# A nanobody against ribosomal protein L30

The site on ribosomal protein L30, from a Deltaproteobacteria bacterium, mixes greasy side chains with charged ones across strands, helices and loops. A binder has to cover the former without burying polar groups that have no partner.

Target: MASLIKVTLKRSLSKCTERQRATLQGLGLRRRGGTKVLMDTREIRGMVVLMQHMLDVERFDGEDALRDSARLRKARASA

Starting nanobody: EVQLVESGGGLVQPGGSLRLSCAASGRTIDFDLLGWFRQAPGKGRELVASIVGVNDSTYYPDSVEGRFTISRDNAKRMVYLQMNSLRAEDTAVYYCAALAFLSPDEPKTYWGQGTQVTVSS

Structure prediction before any mutation:
């Protein structure tokens, strides 16, 4: 029932503006390949949409992921 | 090498309270999601609380909302479940679980051994 997102930074920050870097750092993403799990809230979703060209985003159910983390690969959806 | 160990279970009267603890030991890993499940005899495991590692956002199903509270102390590597207003239907083995991404494509779930909670007159 808990709707979560996994975000992975897939590009270097070297070409980002100062505002873009601050947004990514607000998500806890500092380096290419960094991954964070976040609650799927309006505020977090806004930050992710703003930077979606730099991110790999996967939505998943927290209960399912805790129960059987292998399902994260199959639950991966096109955003 | 990561181990989760639950404690705090026991026998309690209806309307009573218990606080469960889950200690993480072994290698220091930042968990992305932590939770408590319970399993009554003859039933599947059900989630009763979860907490997001990055910002402590919580979730509860309707069956326990308002009665159960998950919390954690990251410095002590502890997760807690405060259970209030306990009912006979809360009788179950309670399990601590945690999810970590060891790499972006390598999710791993860790489980404790379980602790028995019995609510009976």

All structures and binding outcomes here were computed, and none was checked by experiment. Numbering is sequential along each chain rather than by an antibody scheme, and changed positions are always the binder's.

## Around the target's L66

The first design changed T to A at position 58 (CDR2) and L to Q at 99 (CDR3). T58 had grazed target M39, and L99 target F60, A65, L66 and S69. The prediction was a far worse binder, with no reliable bound structure. A polar amide may have suited that greasy patch poorly.

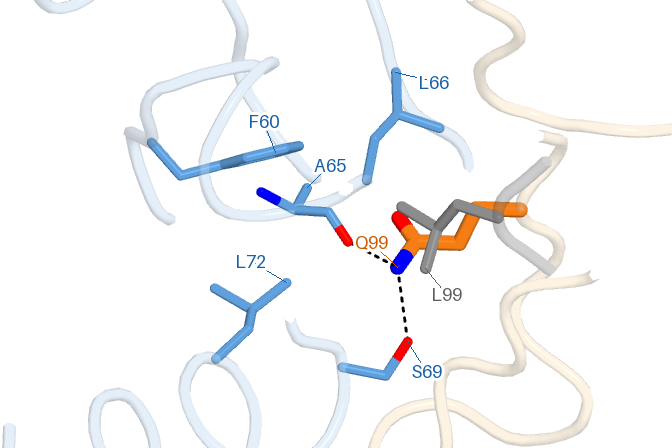
L to Q at 99 near target F60, A65 and L66, with the old side chain gray, the new orange and target residues blue. Here and below, any dashes link polar atoms that lie close in one sampled model; the discussion ignores those that don't recur across predictions.

In CDR3, K to Y at 108 came with T to N at 109. K108 had brushed target S69, while T109 hydrogen-bonded to S69 and the backbone of A65 and L66. With both in the sequence, predicted affinity was higher, and they were carried forward. Y108 made only light contact, but N109 bonded to the backbone of target L66, R67 and S69, suggesting that its amide suited this helix end.

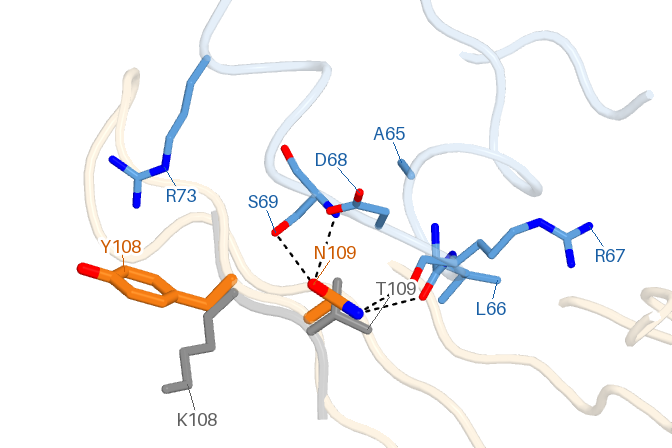
T to N at 109 and K to Y at 108, beside target L66, R67, S69 and R73.

Next came G to K at 35 (CDR1) and S to F at 57 (CDR2). G35 had just reached target L66, and S57 had rested on target M39. Together they severely impaired predicted binding, leaving no credible complex. Either larger side chain may have lacked room.

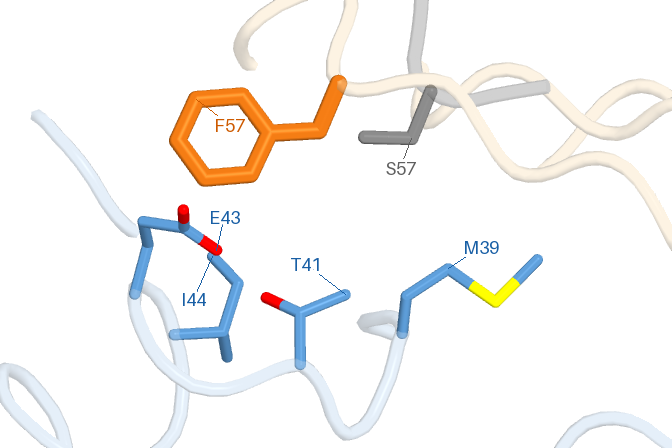
S to F at 57, near target M39 and I44.

G to Y at 35 and A to F at 98 (CDR3) replaced two small residues that skimmed target L66. This variant probably bound far worse. It found no dependable placement, perhaps because the rings overfilled the space around L66.

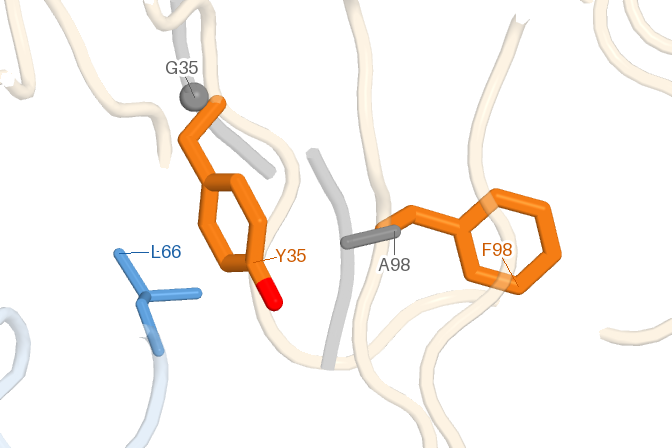
G to Y at 35 and A to F at 98, with target L66.

## CDR2 and its neighbours

S to L at 50 accompanied S to G at 57. S50 had made slight contact with target L66, and S57 had lain against target M39. The pair strengthened the predicted interaction and joined the best design so far. L50 nestled against target A2, G62 and L66, plausibly filling a nonpolar gap. G57 largely let go of M39, which binder V52 now covered.

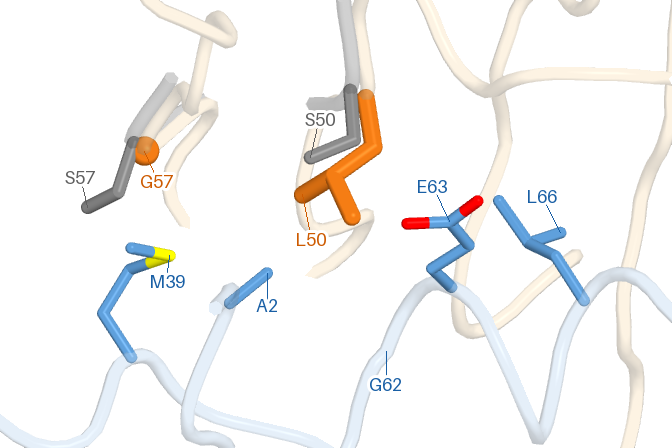
S to L at 50 and S to G at 57, with target A2, M39, G62 and L66.

T to I at 58 came with Y to F at 59. T58 had grazed target M39, while Y59 lay on target M1 and A2 and hydrogen-bonded to M1's backbone. For predicted binding the pair was neutral, and it was not kept. I58 stayed peripheral and F59 retained the ring contacts, so the hydroxyl seemed dispensable.

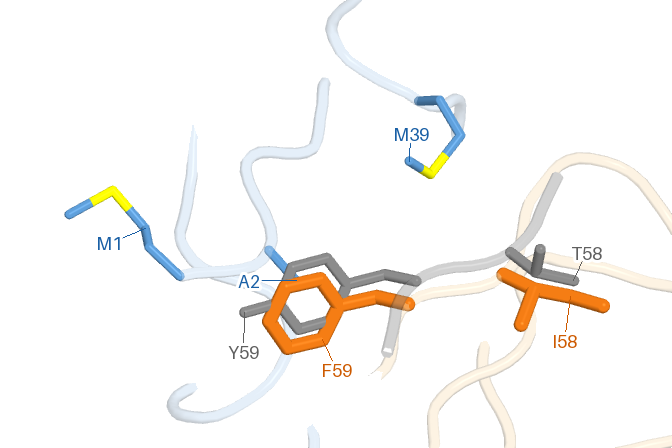
Y to F at 59 and T to I at 58, beside target M1, A2 and M39.

D to N at 32 (CDR1), which sat against target V37, was combined with L back to S at 50, which had met target A2, G62 and L66. The result was probably a worse binder. N32 still met V37, but S50 hardly reached L66, making the lost leucine the likelier cause.

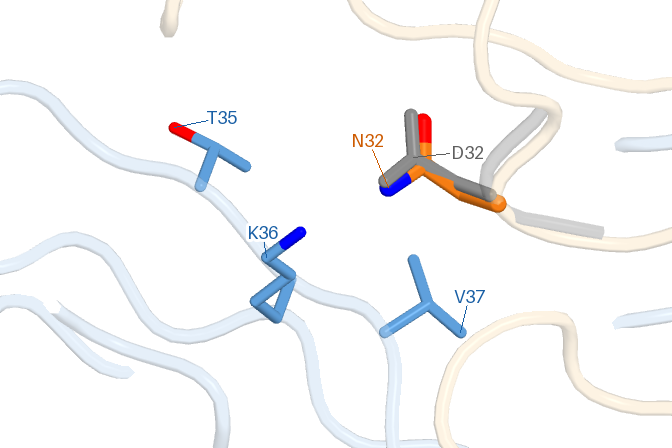
D to N at 32, beside target T35, K36 and V37.

V to L at 52 and T to M at 58 altered residues that touched target M39, firmly and faintly respectively. Predicted affinity was essentially unchanged. L52 spread onto target V37 and L38, but binder V54 lost target K36 and L38, perhaps cancelling the gain. M58 remained marginal.

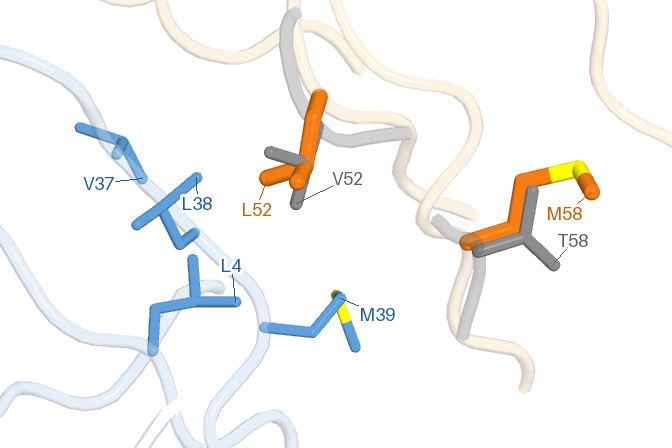
V to L at 52 and T to M at 58, with target V37, L38 and M39.

## CDR1 and CDR3 between strands and helix

L to V at 99 came with S to V at 103. L99 had brushed target A65, L66, S69 and L72, while S103 had no lasting contact. These changes impaired predicted binding. V103 stayed clear, and V99 pressed on L66 and S69, but binder F101 lost target V37 and P104 its bond to target K6. The loop may have shifted.

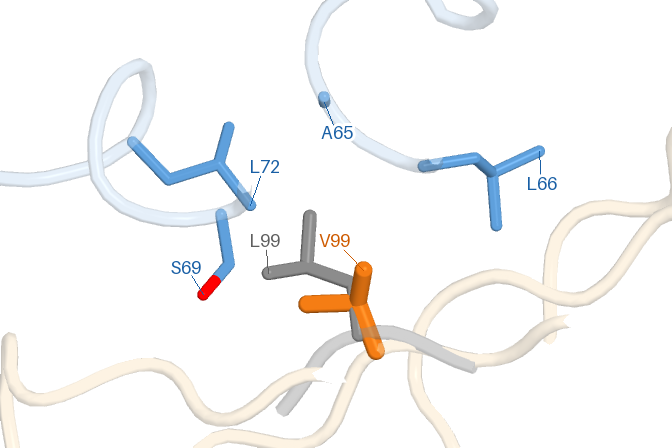
L to V at 99, near target A65, L66, S69 and L72.

L to V at 33 (CDR1) was paired with P to A at 107. L33 had touched target L4, G62 and L66, and P107 target S69, L72 and R73. The variant probably bound about equally well. V33 traded G62 for V37 and A107 made a backbone bond to S69, possibly offsetting the lost contacts.

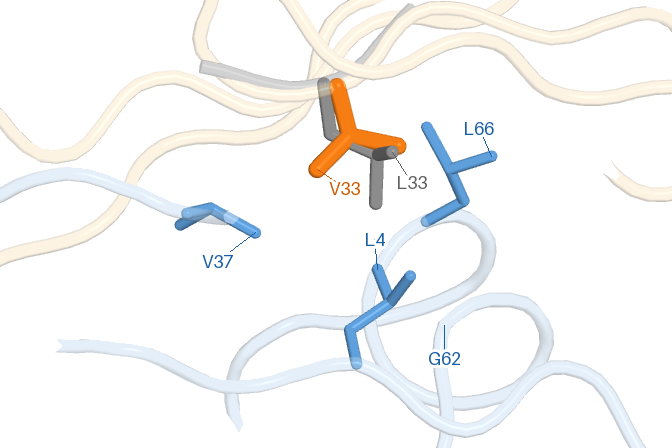
L to V at 33, with target L4, V37, G62 and L66.

L to F at 33, in the same patch, came with P to T at 104, whose proline had touched target T8 and G33 and made a backbone bond to K6. The pair left the predicted interaction much as it was. F33 additionally reached target V37 and F60, while T104 disengaged, so a gain may have masked a loss.

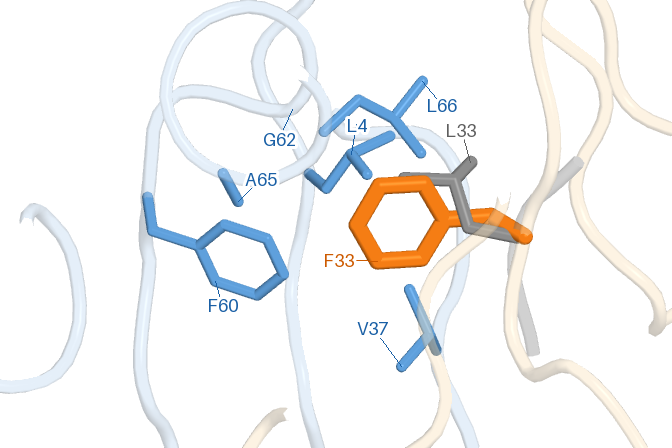
L to F at 33, among target L4, V37, F60 and L66.

P to E at 104 and N to I at 109 replaced that proline and the amide bonded to target A65, L66 and S69. For predicted binding this was detrimental. E104 only skimmed the target, and I109 touched S69 without hydrogen bonds. Since losing the proline had been tolerated before, the missing amide was the stronger suspect.

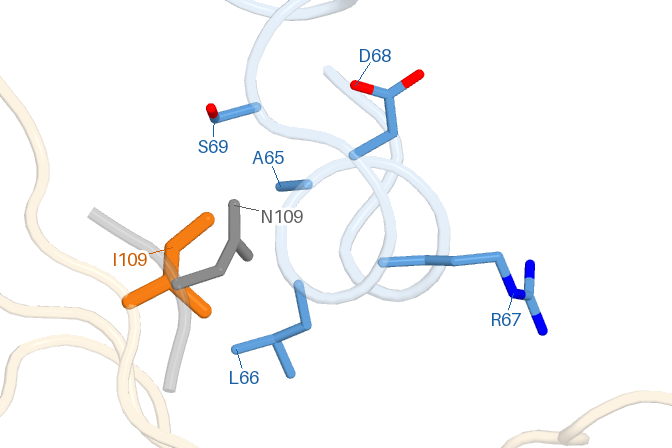
N to I at 109, beside target A65, L66 and S69.

## The target's strands and adjoining loops

D to Y at 32, against target V37, accompanied G to A at 57, which grazed target M39. The prediction was a far worse binder. Y32 spread over target T35, K36 and V37, and A57 met M39, but binder F101 lost T35 and V37. The tyrosine may have displaced a more useful ring.

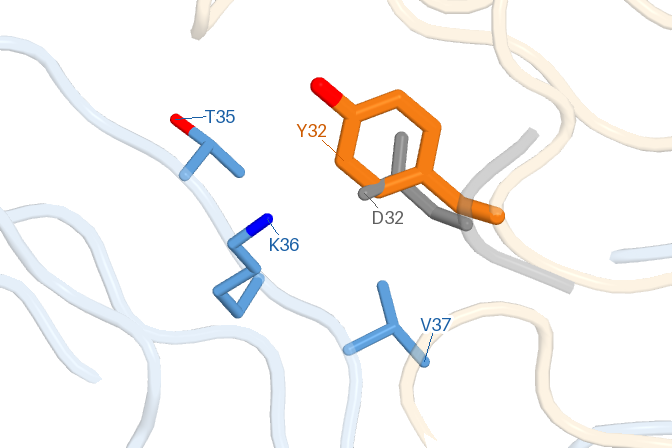
D to Y at 32, over target T35, K36 and V37.

G to S at 35, close to target L66, came with F to K at 101, whose ring had spanned target K6, T35, V37 and L72. With both present, predicted affinity was far lower. S35 still only brushed L66, and K101 kept just a faint touch on T35. Lysine probably could not replace the ring's nonpolar surface, and may have been repelled by K6.

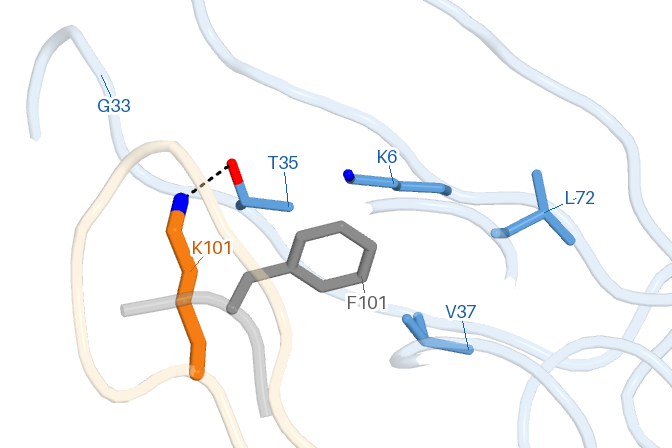
F to K at 101, among target K6, T35, V37 and L72.

V to L at 52, on target M39, was tried again with S to E at 103, which had no stable partner. They had no clear effect on predicted binding. L52 again gained target V37 and L38 as binder V54 lost its hold, and E103 stayed unengaged.

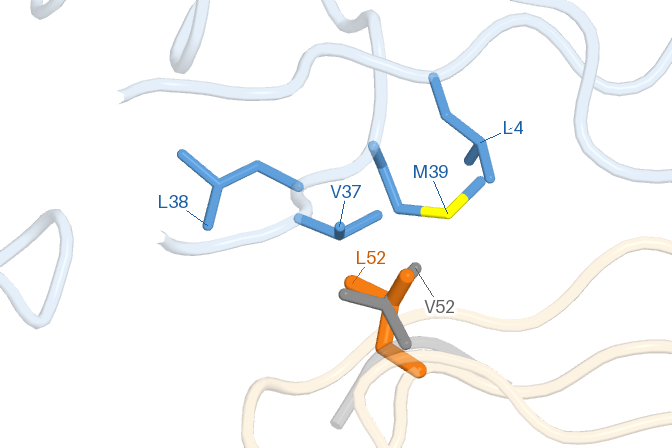
V to L at 52, beside target V37, L38 and M39.

V to F at 54 (CDR2) was combined with P to R at 107. V54 had touched target K36 and L38, and P107 target S69, L72 and R73. This variant probably bound about as well. F54 extended to target G26, L27 and G28, but R107 made little contact and binder D105 lost its salt bridge to target K6, suggesting another trade.

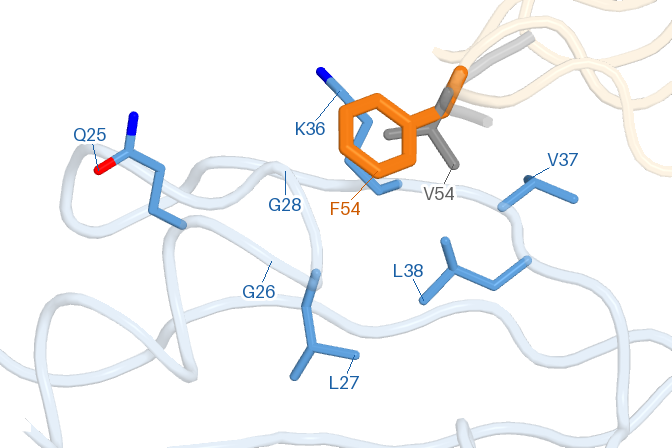
V to F at 54, near target G26, L27, G28, K36 and L38.

L to I at 99, lightly touching target A65, L66, S69 and L72, came with F to Q at 101, which had bridged target K6, T35, V37 and L72. The pair weakened the predicted interaction. I99 fitted closer, but Q101 lost contact and the binder's bonds from P104 and D105 to K6 disappeared. The ring may have steadied the loop.

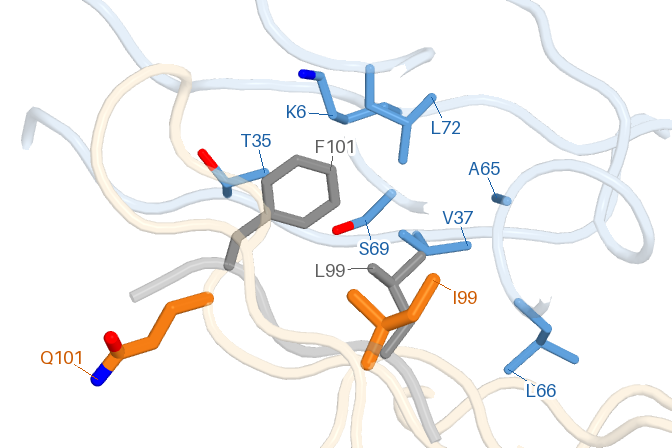
L to I at 99 and F to Q at 101, with target K6, V37, L66 and L72.

L to W at 33, against target L4, G62 and L66, accompanied F to I at 101, against target K6, T35, V37 and L72. For predicted binding the pair was severely detrimental, and no trustworthy complex emerged. Tryptophan may have been too large, or isoleucine a poor substitute for the ring.

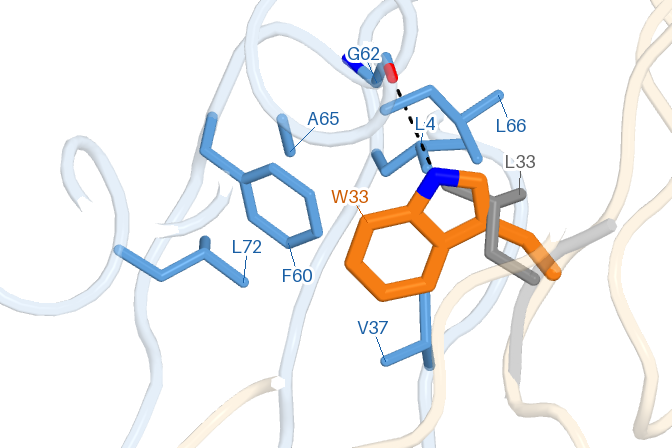
L to W at 33, among target L4, V37, F60 and L66.

## The interface as a whole

The best design carried S to L at 50, S to G at 57, K to Y at 108 and T to N at 109. It was predicted to bind far better than the start, with a confidently modelled interface.

Final nanobody: EVQLVESGGGLVQPGGSLRLSCAASGRTIDFDLLGWFRQAPGKGRELVALIVGVNDGTYYPDSVEGRFTISRDNAKRMVYLQMNSLRAEDTAVYYCAALAFLSPDEPYNYWGQGTQVTVSS

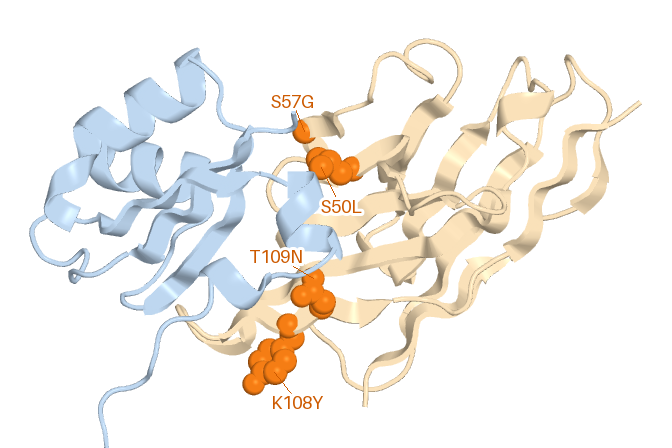
The final complex, target pale blue and binder pale orange, with changed side chains as orange spheres.

Changes always came in pairs, so individual roles remain inferences. The predictions favored nonpolar cover around target L66, from leucine at binder position 50 and leucine, valine or phenylalanine at 33. They favored phenylalanine at 101, between target V37 and L72, and asparagine at 109, bonding to the helix backbone and S69. Binder F37, R45, L47 and W111 added framework contacts along target E63 to R67, and an aromatic ring at 59 covered target M1 and A2.

Binder positions 52, 54, 58, 103 and 107 accepted some variation without predicted gain. The predictions argued against bulk at 32, 57 or 98, and against replacing G35, L99 or F101, since every design that did so fared worse. Extra contacts were no guarantee of better predicted binding, especially when F101 lost its hold on the target.